Target, DNA repair protein RadC from Alphaproteobacteria: MLAYVRGALAHEPREQFRVLYLDKRNILMREEHRADGTVDHAPVYVREVVRRALELSASAMILVHNHPSGDPTPSRADIEMTRRVIEAARVFDIQVHDHVVVGREGEQSFRALGLI

Starting nanobody, numbered sequentially along the chain: EVQLLESGGGLVQPGGSLRLSCAASGFTSSFYSLSWVRQAPGKGPEWVSGISILWGSLYYADSVKGRFTISRDNSKNTLYLQMNSLRAEDTAVYYCARSKSVIPGPDDEFDYRGQGTLVTVSS

The predicted pose of the binder on its target:
Amino acid sequence: MLAYVRGALAHEPREQFRVLYLDKRNILMREEHRADGTVDHAPVYVREVVRRALELSASAMILVHNHPSGDPTPSRADIEMTRRVIEAARVFDIQVHDHVVVGREGEQSFRALGLI
Amino acid sequence: EVQLLESGGGLVQPGGSLRLSCAASGFTSSFYSLSWVRQAPGKGPEWVSGISILWGSLYYADSVKGRFTISRDNSKNTLYLQMNSLRAEDTAVYYCARSKSVIPGPDDEFDYRGQGTLVTVSS
Repeated sequence: MLAYVRGALAHEPREQFRVLYLDKRNILMREEHRADGTVDHAPVYVREVVRRALELSASAMILVHNHPSGDPTPSRADIEMTRRVIEAARVFDIQVHDHVVVGREGEQSFRALGLI
Repeated sequence: EVQLLESGGGLVQPGGSLRLSCAASGFTSSFYSLSWVRQAPGKGPEWVSGISILWGSLYYADSVKGRFTISRDNSKNTLYLQMNSLRAEDTAVYYCARSKSVIPGPDDEFDYRGQGTLVTVSS
């Protein structure tokens, strides 16, 4: 895992989400920070992530968030939210390449775990 | 200053193996991929394999799947390409290259490339 993701999120005291929006060539267009408490309002998160992808004309995205506990294991809620983002993005032909969970103990990739 | 330095090329018989190394230094950003690209005499460059730096996923061209293995030593910032079951058509200059694409692939544009290391597969 890149030091950037670990350095930016691994020690955050609250869950924070970032979305990496990519163009058709998978070049980073924008990194956006989602507000604290995003998990509490998962339907709003899904809608806002996809809305922003459309505004940027992104072709793909990568989801990133931290677990303040330090354990990067995806929760049931993380899995369900990610499934909803994939479903919503697919309607617009927007690819979700991966969702990476970061904690002090390491990081976990949904793709590596077979969850995507 | 970004530098990519390849090593490990040489002459090998068909069916043989070689391991290429790429020492990478001077990187200040993490939103890139690293790839091996080869160029045979009289042909254009061909993307061989790549790794996404962001999450470590490995990617291969169909022509080398099952024979080549890409890997990276994070502590040394060194990229490797283990080449097994080499064929005459694998003869080329092999380059280590960086792309701003976070998902490596054959259509990438590279902003940095090493000088290359020659691999010759011949009886």

All structures and binding effects here were predicted by modelling and scoring interfaces, not measured.

## Mutant 1: positions 53 and 102

I53→W/V102→L scored far above the starting nanobody and became the reference. I53 had only grazed target M1, whereas W53 formed a backbone-to-backbone hydrogen bond with it. L102 kept valine's backbone bond to target N26 and also reached target L22, plausibly burying more nonpolar surface. Binder W55 and Y59 picked up target V100 and R111, respectively. Neither mutation could be credited alone.

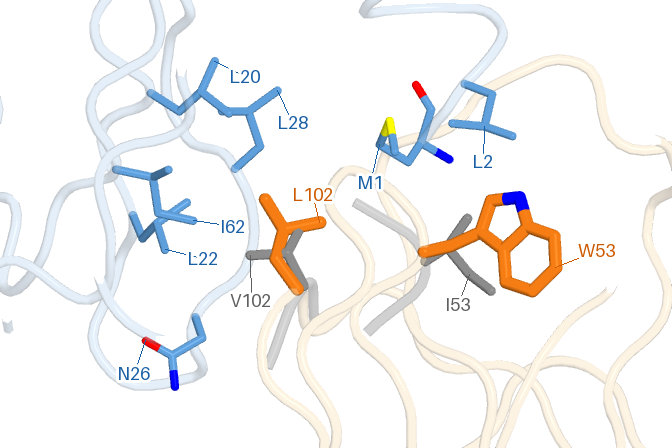
I53→W/V102→L near target M1, L22 and N26, with old side chains gray, new ones orange and target residues blue. Only one of the repeated predictions is pictured each time, with dashes for its possible hydrogen bonds; the text counts only contacts that most of the models share.

## Mutant 2: position 102

L102→S gave a large predicted loss. Leucine had rested against target L22 and bonded to the N26 backbone, but with serine the nanobody could not be placed reliably. A small polar side chain probably could not anchor CDR3 on this hydrophobic surface.

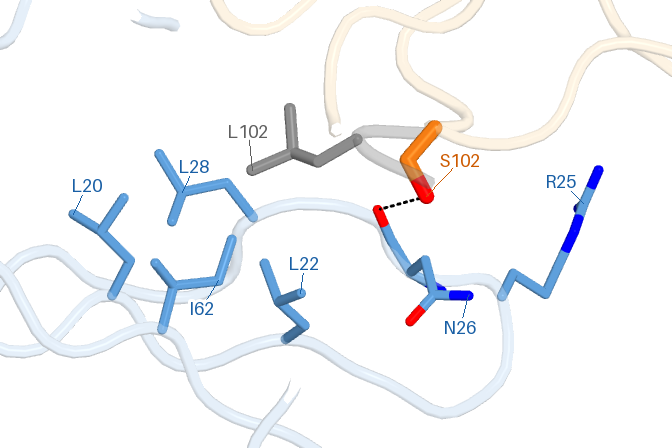
L102→S with target L22, N26 and I62.

## Mutant 3: positions 31 and 54

F31→N/L54→F scored below the reference. N31 gave up phenylalanine's packing on target L28 and only brushed M1 and L2. F54 traded target M1, Y4 and V5 for L2, A3 and R6, including a backbone hydrogen bond to R6. The nanobody also shifted, so the cause was hard to assign.

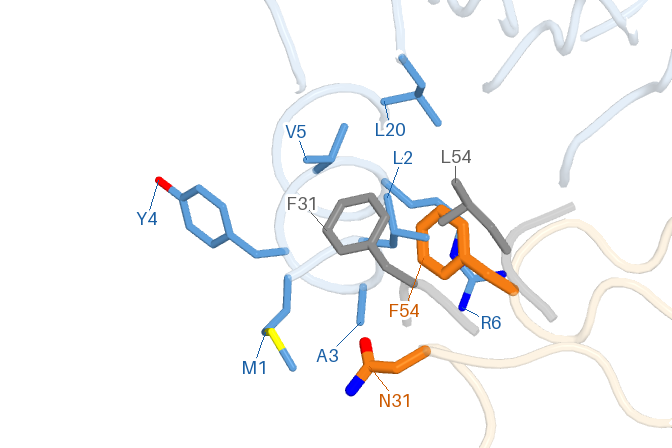
F31→N/L54→F beside target residues M1 to R6.

## Mutant 4: position 30

The predicted effect of S30→D was positive, and this mutant became the reference. Serine had lain against target M1. Aspartate instead touched L2 and hydrogen-bonded to the backbone of target A3 and Y4. These sit at the start of a helix, where exposed amide groups suit a carboxylate, so helix capping is a likely explanation. Binder R72 also gained contact with target L2, and binder L102 with target I62.

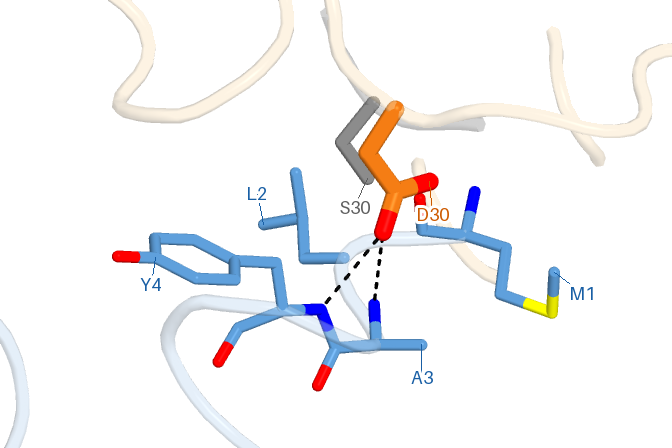
S30→D with target M1, L2, A3 and Y4.

## Mutant 5: positions 54 and 100

L54→Y/K100→M produced a predicted loss. Y54 kept target V5, left Y4, reached L20 and V64, and hydrogen-bonded to target E31. In CDR3, M100 largely lost the packing that lysine had made on target I27. The binder's R72 and L102 also let go of target L2 and I62. The new contacts apparently did not repay those lost.

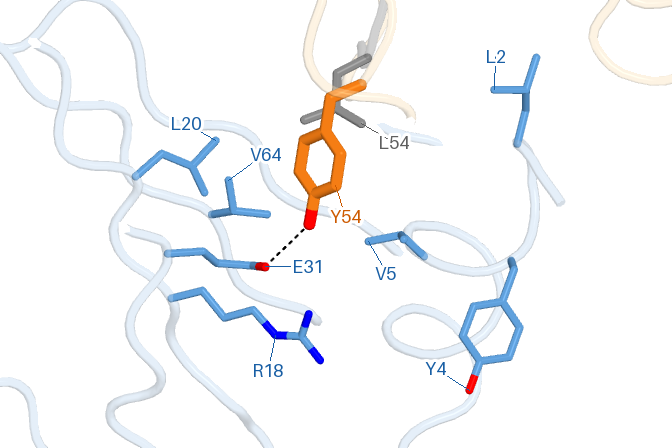
L54→Y among target Y4, V5, L20, E31 and V64.

## Mutant 6: positions 31 and 53

F31→V/W53→M had a negative predicted effect. F31 had spanned target Y4, L20 and L28, but valine kept only L28 while adding M1. M53 made no lasting contact, though W53 had by then only skimmed target M1 and L2. Reduced hydrophobic coverage at 31 was a plausible cause, but was not isolated.

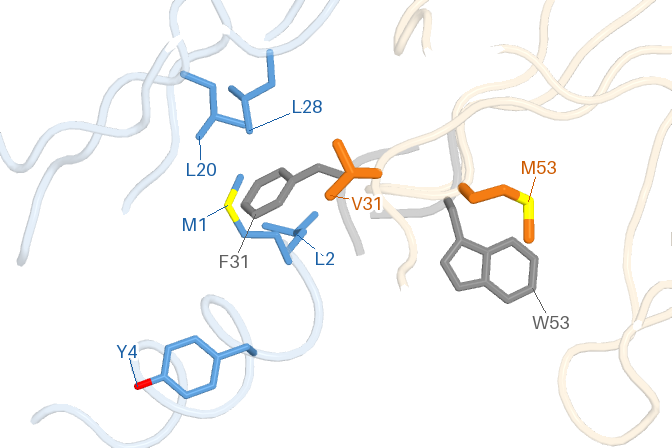
F31→V/W53→M with target M1, Y4, L20 and L28.

## Mutant 7: positions 31 and 55

F31→N/W55→Y scored below the reference. Of phenylalanine's contacts, N31 retained just a glancing one with target L28. Y55 left tryptophan's site on target I62 and V100 for L20 and V64, and hydrogen-bonded to target E31. Binder L54 also lost target Y4. Either mutation could have contributed.

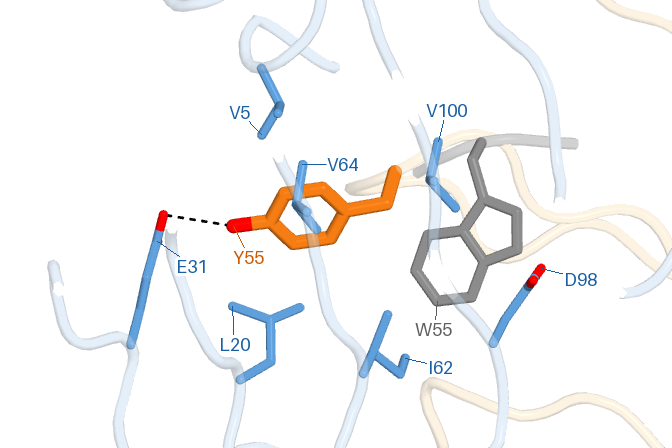
W55→Y with target L20, E31, I62, V64 and V100.

## Mutant 8: position 102

A large predicted loss followed L102→N. Asparagine kept the backbone pairing with target N26 and added another hydrogen bond to that backbone, but lost the packing on target L22 and I62. Because the two side chains are similar in size, leucine's nonpolar character was probably what mattered.

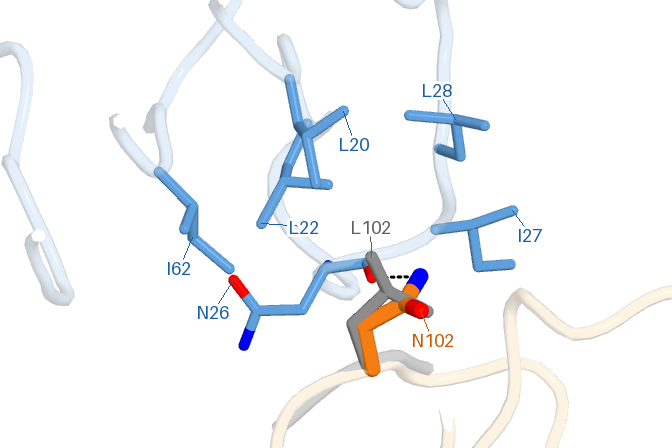
L102→N beside target L22, N26 and I62.

## Mutant 9: positions 57 and 101

S57→F/S101→G scored far below the reference. F57 settled against target V100, E107 and S109, where serine had made little contact. G101, however, lost serine's hydrogen bond to the backbone of target R25. That loss and a more flexible CDR3 may have outweighed the new packing, although the bulky F57 could also have been at fault.

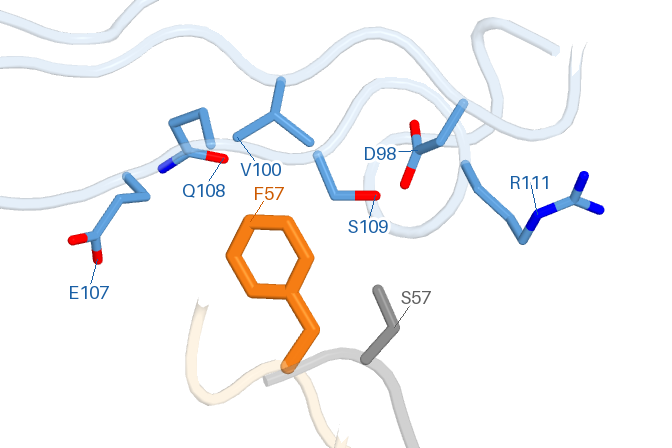
S57→F with target V100, E107 and S109.

## Mutant 10: positions 30 and 31

The predicted effect of D30→N/F31→N was strongly negative. Neutral N30 held none of aspartate's bonds to the backbone of target A3 and Y4. N31 left target Y4, L20 and L28 and merely grazed M1. CDR1 thus seemed to lose its polar and hydrophobic holds together.

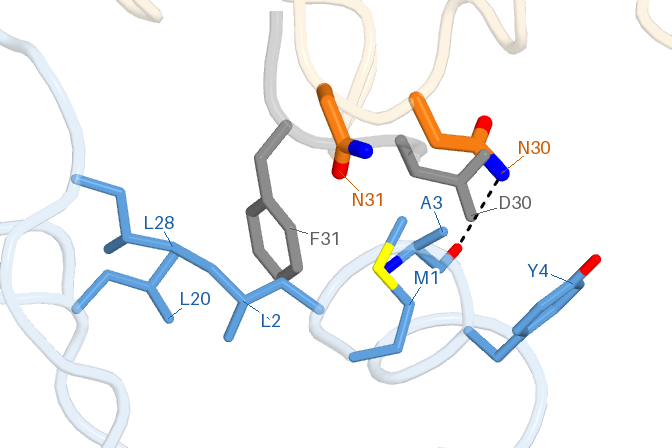
D30→N/F31→N near target A3, Y4, L20 and L28.

## Mutant 11: positions 55 and 59

W55→L/Y59→W gave a predicted gain and was carried forward as the reference. L55 stayed on target I62 and exchanged V100 for D98. W59 had no stable partner, whereas tyrosine had touched target R111. Binder L54, R72 and L102 lost target V5, L2 and I62, respectively. The contacts did not explain the gain.

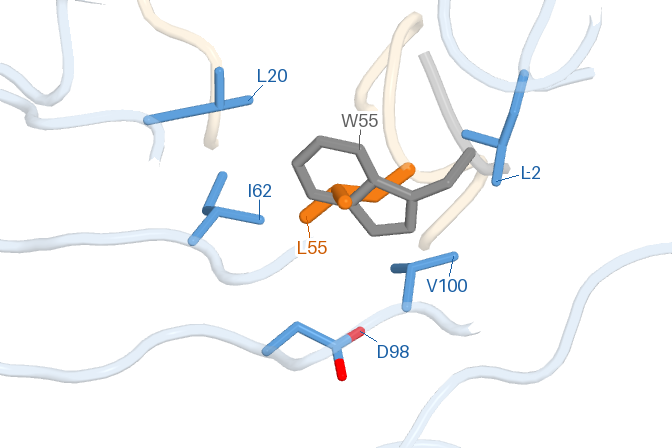
W55→L with target I62, D98 and V100.

## Mutant 12: positions 54 and 102

L54→Y/L102→Y scored far below the new reference. Y54 swapped target Y4 for V5 and a hydrogen bond to target E31. Y102 kept its backbone bond to target N26 but lay on I62 instead of L22. Binder F31 also lost its packing on target Y4, and D30 its bond to it, suggesting that the larger rings disturbed neighbouring contacts.

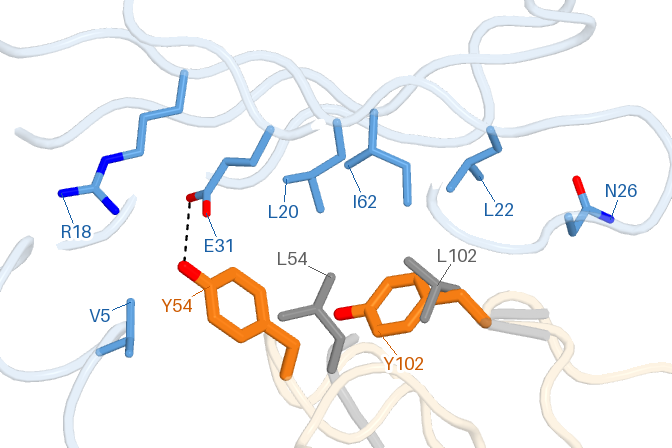
L54→Y/L102→Y with target V5, L22, N26, E31 and I62.

## Mutant 13: positions 55 and 56

L55→F/G56→D brought a predicted loss. F55 left target D98 and spread over L20, I62, V64 and V100, while D56, like glycine, found no consistent partner. The broader packing did not account for the result. Replacing glycine may have strained the CDR2 turn.

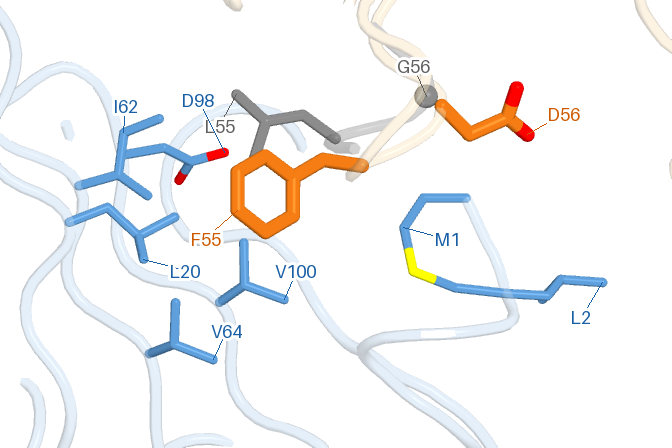
L55→F/G56→D near target L20, I62, V64, D98 and V100.

## Mutant 14: positions 31 and 54

For F31→N/L54→I, the predicted effect was strongly negative. N31 lost target Y4 and L20 and scarcely reached L28, while I54 moved from target Y4 to V5. The nanobody changed its position, perhaps because neither residue held Y4 any longer.

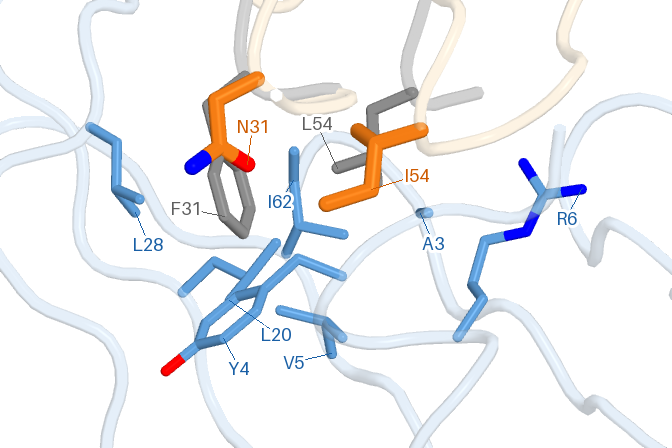
F31→N/L54→I with target Y4, V5, L20 and L28.

## Mutant 15: position 31

F31→N alone scored far below the reference. Packing on target Y4, L20 and L28 shrank to a light touch on L28. Binder D30 also lost its packing on target A3 and its bond to the Y4 backbone. The phenyl ring therefore appeared both to cover a hydrophobic patch and to position its neighbour.

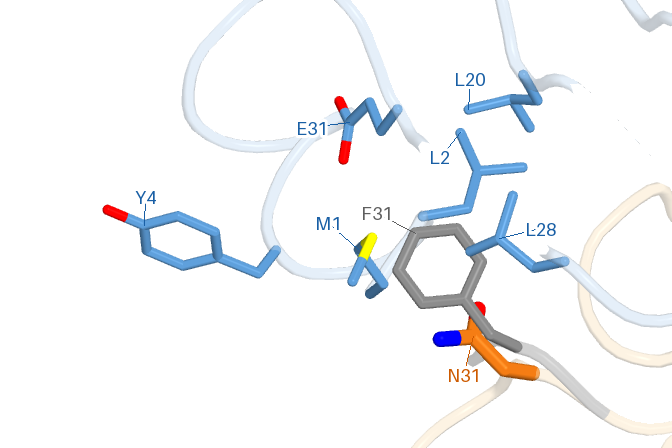
F31→N beside target Y4, L20 and L28.

## Mutant 16: position 31

F31→I resulted in a predicted loss. Isoleucine held target L28 but not Y4 or L20, the nanobody shifted, and binder D30 lost its bond to target A3. The penalty was milder than for asparagine alone, suggesting that a nonpolar side chain did part of the job but lacked the ring's reach.

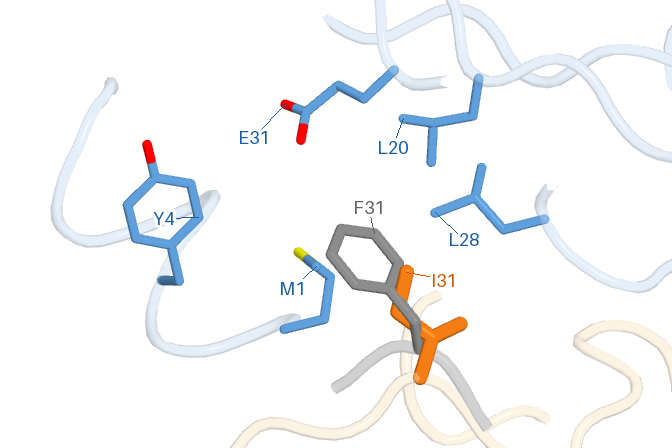
F31→I with target Y4, L20 and L28.

## Mutant 17: positions 31 and 59

F31→N/W59→Y scored below the reference. N31 again left the hydrophobic patch almost untouched, while Y59 regained target R111. Binder L54, R72 and L102 picked up target V5, L2 and L28, respectively. The loss was smaller than with F31→N alone, so tyrosine may have compensated partly in this background.

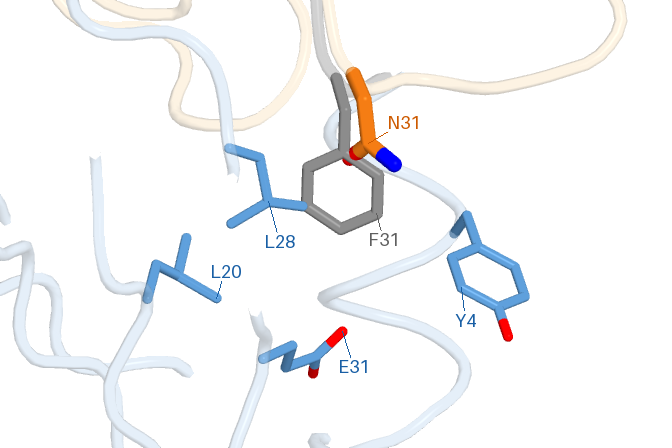
F31→N near target Y4, L20, L28 and E31.

## Mutant 18: position 56

The predicted effect of G56→I was negative. Glycine had made no persistent contact, whereas isoleucine lay against target E107, Q108 and S109. The added contact may have been offset by loop strain, or by placing a nonpolar group against polar residues.

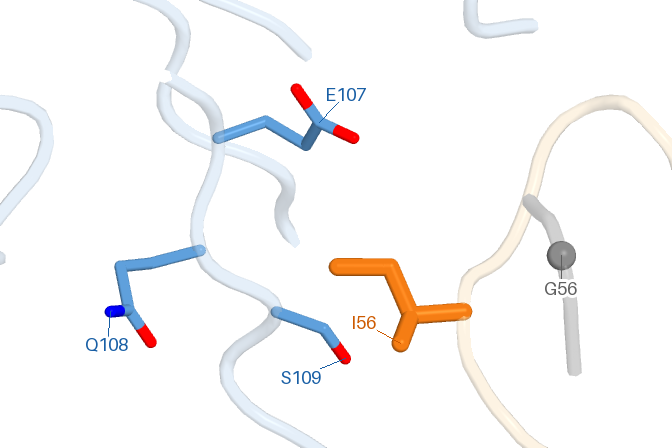
G56→I with target E107, Q108 and S109.

## Mutant 19: positions 56 and 102

G56→S/L102→Y gave a large predicted loss. S56 came only lightly into contact with target S109 and A112. Y102 again kept the backbone bond to target N26 but exchanged L22 for I62, and binder L54 lost target Y4. This was consistent with a need for packing on L22, although the two mutations were not separated.

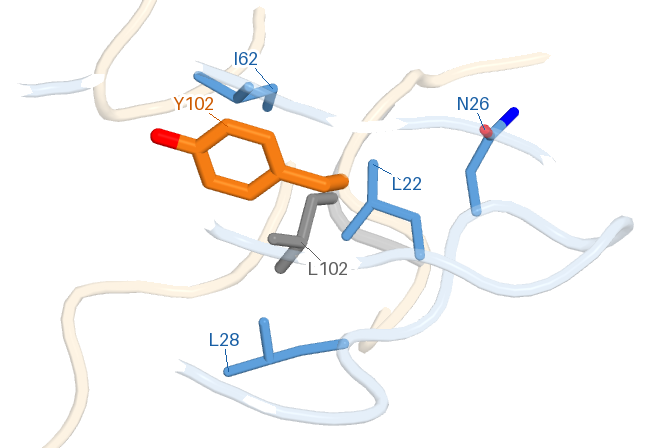
L102→Y beside target L22, N26, L28 and I62.

## Overall result

Mutant 11 was the best design and scored far above the start, with a moderately confident predicted interface. It carried S30→D/I53→W/W55→L/Y59→W/V102→L.

Final sequence: EVQLLESGGGLVQPGGSLRLSCAASGFTSDFYSLSWVRQAPGKGPEWVSGISWLLGSLWYADSVKGRFTISRDNSKNTLYLQMNSLRAEDTAVYYCARSKSLIPGPDDEFDYRGQGTLVTVSS

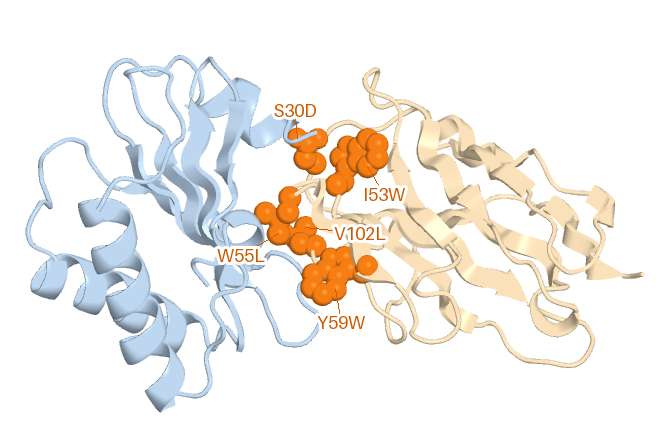
The final complex, with the target pale blue, the nanobody pale orange and side chains that differ from the start as orange spheres.

## What the predictions favored

The clearest preferences were for two hydrophobic anchors on the binder: phenylalanine at 31, covering target Y4, L20 and L28, and leucine at 102, resting on target L22 with its backbone paired to N26. Aspartate was favored at 30, where it bonded to the backbone of target A3 and Y4.

In CDR2, the best design had leucine at 54 against target Y4, leucine at 55 against target I62 and D98, and glycine at 56. W53, L55 and W59 each arrived with another mutation, so their individual value remained uncertain. In CDR3, binder S101 hydrogen-bonded to the backbone of target R25, and binder E109 formed a salt bridge with that arginine. Binder K100 lay on target I27, and I103 on target N26 and H97. None of these four positions was varied alone.

The predictions disfavored smaller or polar residues at 31, polar residues at 102 and replacement of G56. Mutants with aromatics at 54 or tyrosine at 102 also scored lower, though always alongside a second mutation. Extra contacts, including hydrogen bonds to target E31, brought no predicted gain when the existing hydrophobic contacts at 31 or 102 were reduced.